The target was a putative endonuclease from Hydrogenispora ethanolica. Its binding site lay mostly on beta strands, with a largely hydrophobic face bordered by charged residues and a strand edge available for backbone hydrogen bonding.

Target sequence: MIRQNYRCSFGEIDLIAQEAEIWCFIEVKTRRNHYFGFGYEALNGAKKEHLIQSAYNYLQEHQLIDVPFRFDVVSIDFDSKGDFRIKLIKNAFCL

Starting minibinder, 65 residues: MTPDEILAKLAEVAKEATSPEEARAVRLVVGAFAAQYDPGMKIVYDDSPEAREIAKRVGFELPPQ

A model of the two together, with the target as the first chain:
């Protein structure tokens, strides 16, 4: 094992987590919202592809073969009063 | 410290972030804070001194590596 590659892979993913056996690759997004409610940005195609490639690099570097994984989003919204809410959206997109 | 107080401090730190490293560290702390309310989620952290410093500033304890 070469430890120095661990950080390079993680540097392209905001957060990596596990829920049971599932590897969760998490993107944190913020959205300003002047109307009441939650909002989050949909990932565009280029950002999805980059995140997917970074996830595969992580799995390969850590020798995680054929393990279940998914992509999640943490969304941060601010309301008109300056209060804000955080929401974890599991399975935000599929391959 | 209450979750609302931690969130308010995180919002202030996020507004003050000026470097890519600090912005990334803020996102990590925010993600970890969000994930703590899902007890089945276990965070795999990067070894980031910036994220630990931000967590201390806002009163949130990042789990050890």
């Amino acid at each position: 094992m070469i430890r120095q590659n661990y950080r390079c892979s993680f540097g392209e993913i905001d957060l990596i987590a596990q829920e049971a056996e599932i590897w969760c690759f998490i993107e944190v997004k913020t959205r300003r919202n002047h109307y009441f409610g939650f909002g989050y940005e949909a990932l565009n195609g280029a950002k999805k592809e980059h995140l997917i490639q970074s996830a595969y690099n992580y799995l390969q570097e850590h020798q995680l073969i054929d393990v279940p994984f998914r992509f999640d989003v943490v969304s941060i919204d601010f309301d008109s009063k300056g209060d804000f809410r955080i929401k974890l959206i599991k399975n935000a997109f599929c391959l | 410290m209450t979750p609302d107080e931690i969130l308010a401090k995180l919002a202030e730190v996020a507004k003050e972030a000026t470097s890519p490293e600090e912005a990334r560290a803020v996102r990590l702390v925010v993600g970890a804070f969000a994930a703590q309310y899902d007890p089945g989620m276990k965070i795999v952290y990067d070894d980031s001194p910036e994220a630990r410093e931000i967590a201390k500033r806002v009163g949130f304890e990042l789990p050890p590596q």

All structures and binding outcomes described here came from a prediction model, and none was measured.

At the start, the binder's first helix lay against target F78, F84 and I86, while its second crossed target L15, V28, V74 and I76. A loop then led into a short binder strand that paired with the backbone of target I16 and Q18. Each round mutated the incumbent, meaning the best binder so far, and was judged against it.

Round 1 tried V30S + V44R, and given these, the model expected diminished binding. In the second helix, serine 30 kept valine's contact with target I76 but lost V28. On the strand, arginine 44 preserved the backbone pairing and traded packing against target I16 and A17 for Q18 and W23, hydrogen bonding to Q18. Either loss of hydrophobic packing could have been responsible.

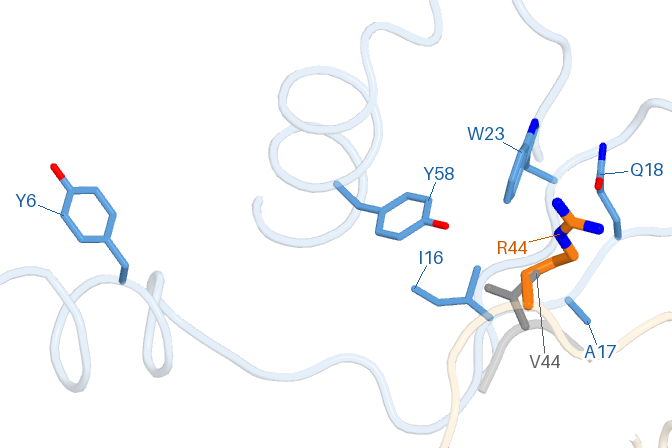
V44R near target I16, Q18 and W23, with the old side chain gray, the new one orange and target residues blue. Each close-up shows one of several predicted models, with close polar atoms joined by dashes; only those that persist from model to model count as bonds in the text.

Round 2 put R24D + A35V in the second helix, and with them the target was predicted to be held more tightly. Position 24 made no lasting contact either way, whereas valine 35 reached target I26, which alanine had not. The pose also shifted, and binder R27 gained a hydrogen bond to the backbone of target V28. Better hydrophobic filling was plausible, though neither mutation was tested alone. Both were carried forward.

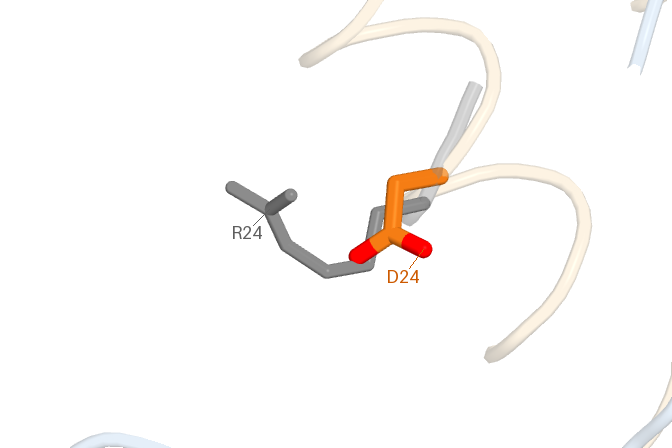
R24D, with the old binder laid onto the new pose and no target residue close enough to draw.

Swapped into the incumbent in round 3, L10S + V30Q + D38S impaired predicted binding. Serine 10 in the first helix only grazed target F84, where leucine had packed. Glutamine 30 put a polar amide by target I76 and F84 and lost I86, while serine 38 in the loop gave up a salt bridge to target K90. Thinner cover of the hydrophobic face probably contributed, and the incumbent stayed.

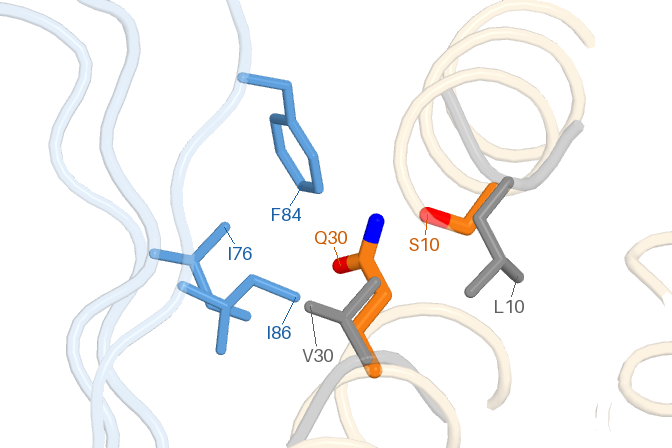
V30Q and L10S beside target I76, F84 and I86.

For round 4's A11W + R27F + G31M, the model expected binding to fall sharply. It could not place this variant reliably, so only the old contacts offered clues. Binder A11 had rested on target F84, R27 had formed a salt bridge with target D14, and G31 had skimmed the sheet. Crowding, loss of that bridge, or both may have unseated the helices.

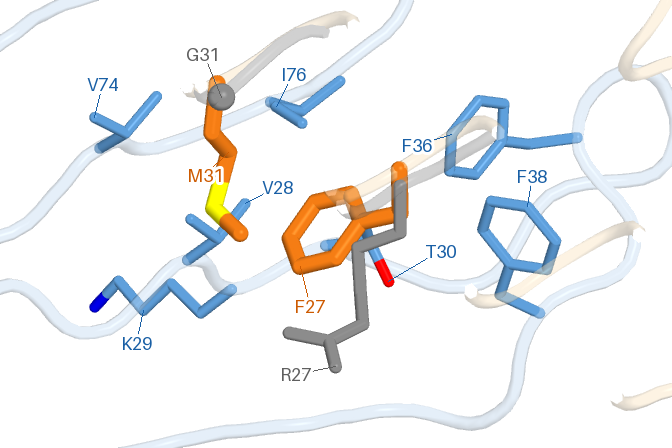
R27F and G31M laid onto the earlier design's pose, near target V28, T30, V74 and I76.

Given Y37T + K42R + D46K in round 5, the model expected improved binding, and all three were kept. Position 37, at the end of the second helix, still had no stable contact. Arginine 42 retained the strand's backbone bond to target Q18, and loop position 46 went from brushing target L15 to brushing Q4. These contacts did not explain the gain.

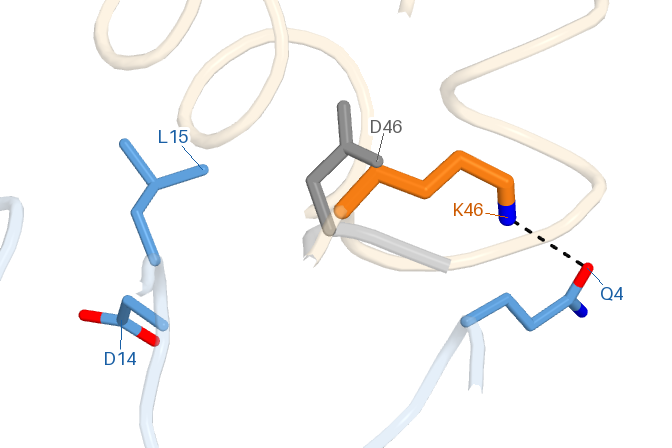
D46K near target Q4, D14 and L15.

With round 6's G40A + I43V, the target was predicted to be held about equally tightly, so neither was adopted. Alanine gave loop position 40 a methyl group and a contact with target E19. Strand position 43 stayed in only light contact with target I16 and A17, and binder D38 slipped off target L88.

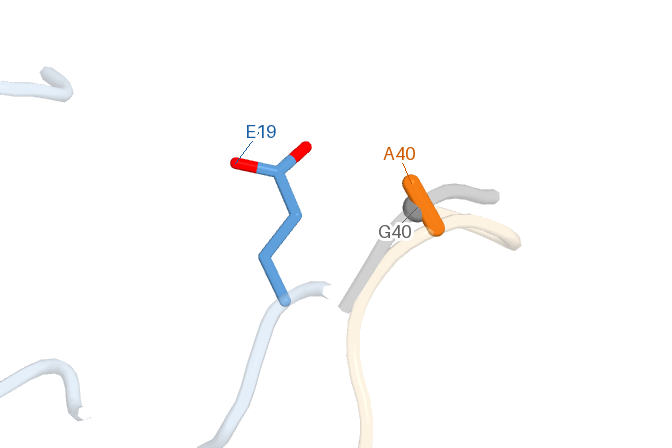
G40A beside target E19.

Introduced in round 7, L28F + R42W weakened modelled binding. Phenylalanine 28 in the second helix leaned on target L15 instead of D14, and tryptophan 42 added packing against target Q18 and A20. Meanwhile, binder V35 left target I26 for L15, and binder V26 lost target F36. The larger rings may have disturbed the helix's seating, and both were dropped.

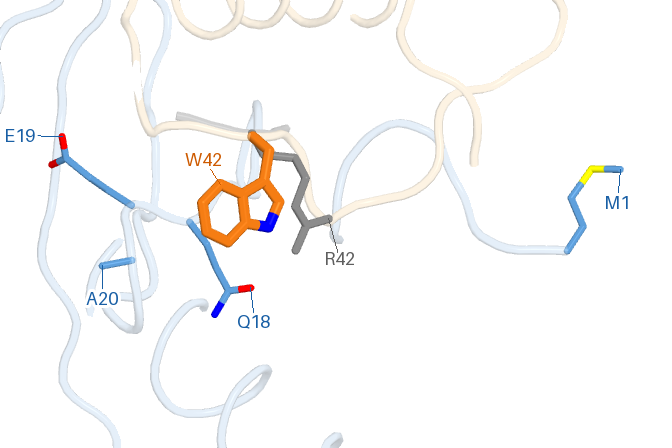
R42W near target Q18, E19 and A20.

For D38T + V44M in round 8, the model expected binding to hold, and the incumbent remained. Threonine 38 stayed against target L88, shedding both the salt bridge to target K90 and the like-charge approach to E19, effects that may have cancelled. Methionine 44 touched the same target residues as valine.

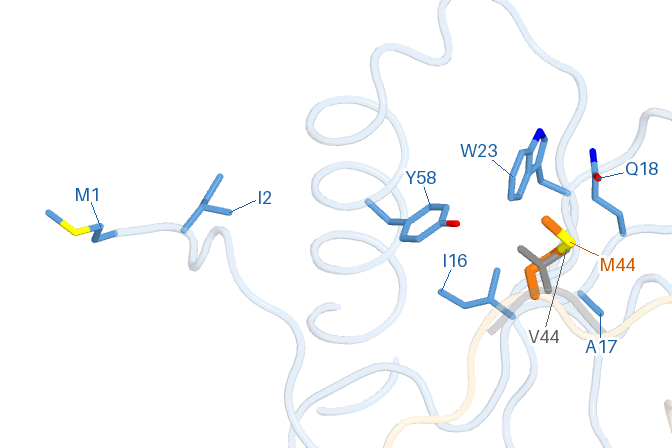
V44M among target I16, A17, Q18 and W23.

Given round 9's D38S + Y45R, expected binding was essentially unaltered, and neither was kept. Serine 38 scarcely reached target L88 and K90. Just past the strand, arginine 45 lost tyrosine's hydrogen bonds to the backbone of target R3, Q4 and N5 but still paired with I16. A new bond from binder K15 to the backbone of target G82 may have compensated.

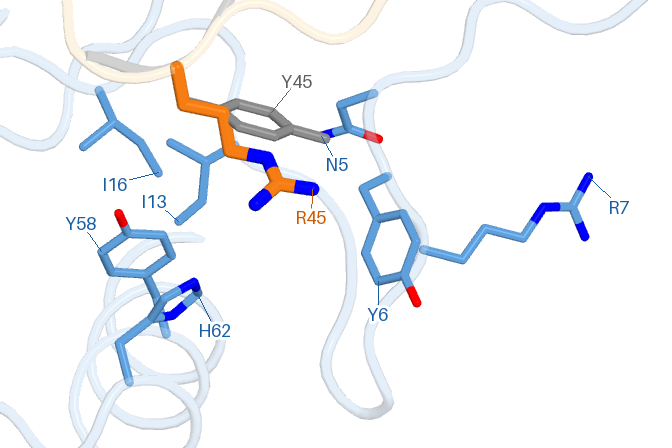
Y45R near target N5, Y6 and I16.

Round 10 brought D24Y + V35I + D38M, with which the target was predicted to be held more weakly. Isoleucine 35 extended its packing to target V74 and L88, and methionine 38 kept L88 without the K90 bridge. Tyrosine 24 hydrogen bonded to target D14, while binder R27 lost its salt bridge there. The extra hydrophobic contact apparently did not repay the lost charge pairs.

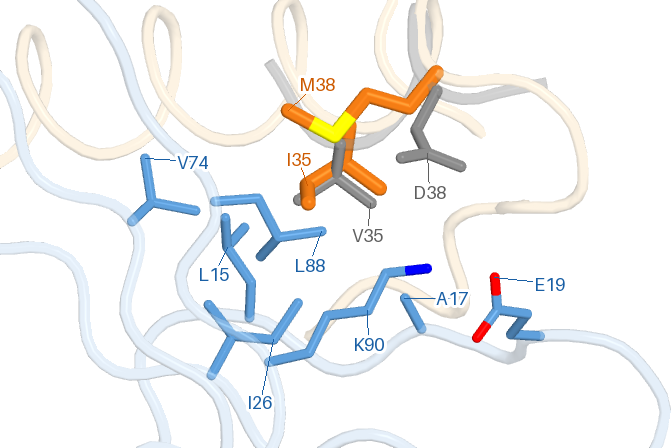
V35I and D38M near target I26, V74, L88 and K90.

Placed in the incumbent in round 11, D24F + D38E + Q65W impaired computed binding. Glutamate 38 preserved the bridge to target K90, and the terminal tryptophan found no steady partner. Phenylalanine 24 grazed target D14, binder R27 again lost its salt bridge, and binder V35 lost target I26. Together with round 10, this suggested that a ring at 24 interfered with R27.

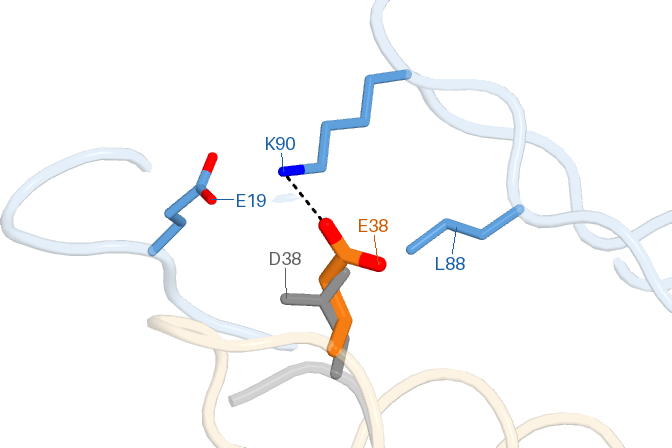
D38E beside target E19, L88 and K90.

For round 12's M1P + D38T + I43V, the model expected binding to rise, making this the incumbent. The N-terminal residue made no lasting contact, and position 43 still only brushed the target strand. Threonine 38 removed the negative charge near target E19 at the cost of the K90 bridge, and binder M41 gained target L88. D38T and I43V had each appeared in neutral rounds, so no single mutation could take the credit.

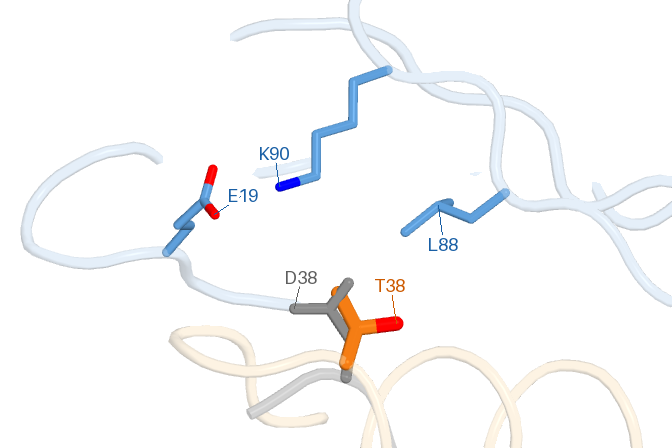
D38T beside target E19, L88 and K90.

Given A32I + V44L in round 13, the model expected improved binding, and both were retained. Isoleucine 32 in the second helix hardly touched target L15, much like alanine. Leucine 44 kept its backbone bond and packing with target I16 but lost A17, Q18 and W23. Elsewhere, binder K15 gained target F78 and binder A34 regained target V74, so the benefit may have been indirect.

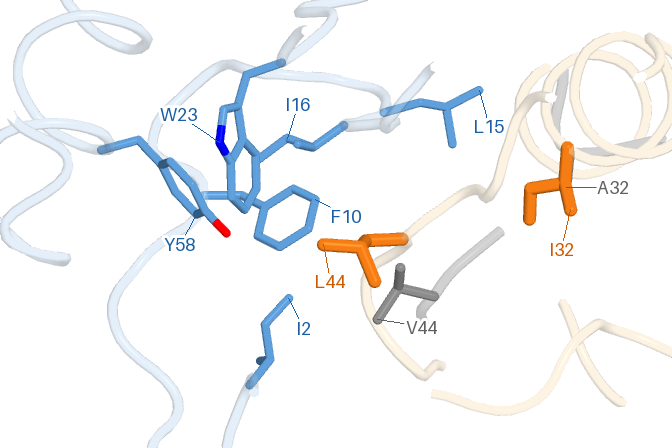
V44L and A32I near target L15, I16 and W23, with the old binder laid onto the new pose.

With L7A + A17M + A34Y in round 14, the predicted hold on the target was weaker. Shortening position 7 in the first helix removed its packing against target F84 and I86, while loop position 17 stayed unengaged. Tyrosine 34 reached target I86, K87 and L88 instead of V74, perhaps because it could not fit where alanine had sat. None was kept.

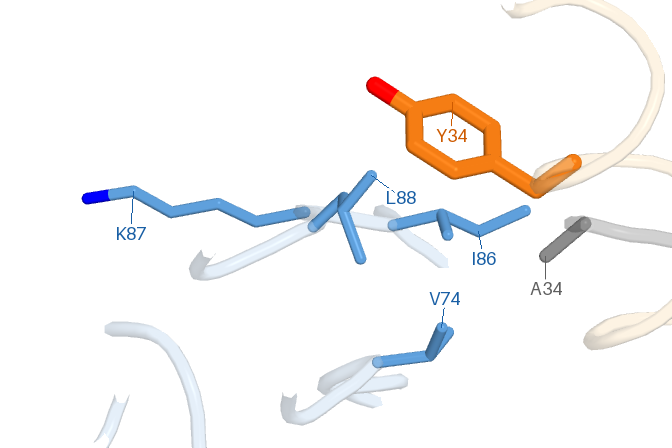
A34Y near target V74, I86, K87 and L88.

Swapped in for round 15, R27M + M41F impaired predicted binding. Methionine 27 found hydrophobic partners in target F36, I76 and F84 but could not reproduce arginine's bonds to target D14 and the V28 backbone. In the loop, phenylalanine 41 exchanged target C24 for A17 and K90. Losing the polar anchor was a likely cause, although the ring may have shared the blame.

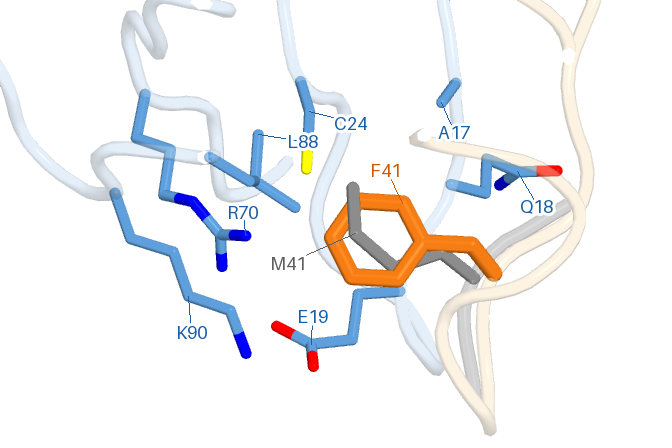
M41F among target A17, E19, C24, L88 and K90.

For A14Y + G31W + A34W in round 16, the model expected binding to fall steeply, and it found no dependable pose. Binder A14 had lain against target F84, G31 close over target L15, V28 and V74, and A34 against V74. Small residues let a helix approach a sheet closely, and these aromatics probably left no room for that.

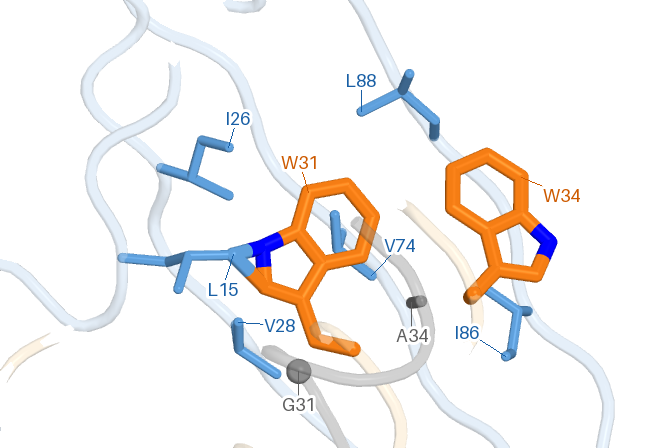
G31W and A34W with target L15, V28, V74 and I86.

Given K15M + T18Y in round 17, expected binding was about the same, and the incumbent stood. Methionine 15 in the first helix kept the packing against target F78 but lost lysine's contact and hydrogen bond with G82, suggesting that bond was dispensable. Loop position 18 had no stable partner before or after.

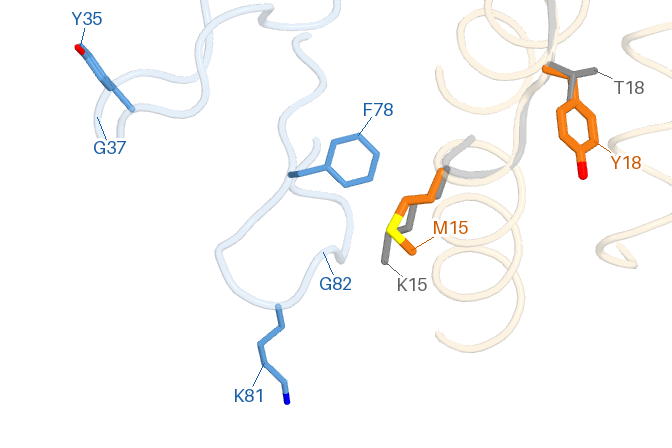
K15M and T18Y near target F78, K81 and G82.

Round 18 tried M41H + Q65Y, with which the target was predicted to be held more weakly. Histidine 41 hydrogen bonded to target R70 but gave up methionine's packing against target C24 and L88, and binder A34 lost target V74. Position 65 remained unengaged. As with phenylalanine, a rigid ring at 41 may have fitted less well than a flexible chain.

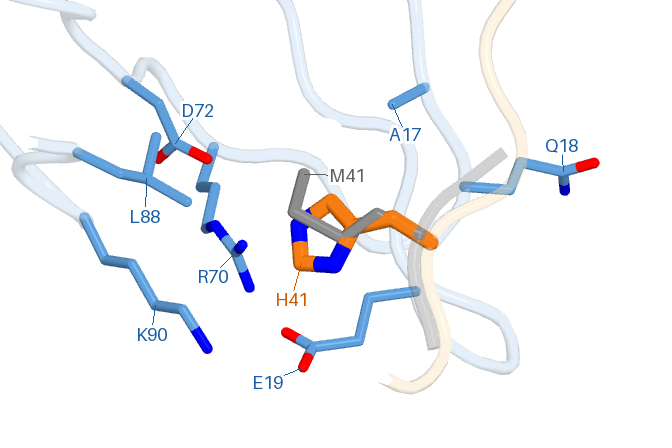
M41H near target E19, R70 and L88.

The best design overall was the one from round 13, carrying M1P + R24D + A32I + A35V + Y37T + D38T + K42R + I43V + V44L + D46K. It was predicted to bind far better than the start, with a confidently modelled interface.

Final sequence: PTPDEILAKLAEVAKEATSPEEADAVRLVVGIFAVQTTPGMRVLYKDSPEAREIAKRVGFELPPQ

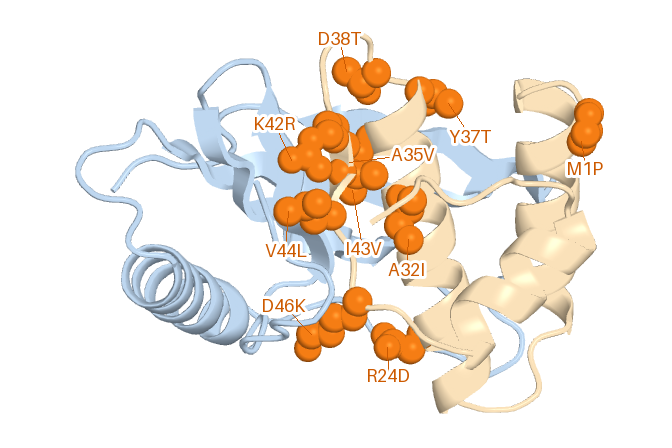
The final complex, with the target pale blue, the binder pale orange and side chains that differ from the start as orange spheres.

The predictions favored a binder that covered the target's hydrophobic face at close range. Binder L7, L10 and V30 supplied aliphatic side chains for the patch of target I76, F84 and I86, while positions 11, 14, 31 and 34 stayed small. Arginine at 27 tied the second helix to target D14 and the V28 backbone, and flexible methionine at 41 reached target C24 and L88. Binder residues 42 to 44 paired through their backbone with target Q18 and I16, with moderate hydrophobic side chains at 43 and 44. Valine at 35 and threonine at 38 belonged to favored combinations, and the bridge to target K90 appeared optional.

The predictions argued against bulk at the small helix positions, especially 31 and 34, as well as polar residues at 30, rings at 24 or 41, and replacing R27. Because every round combined mutations, each of these preferences remained an inference.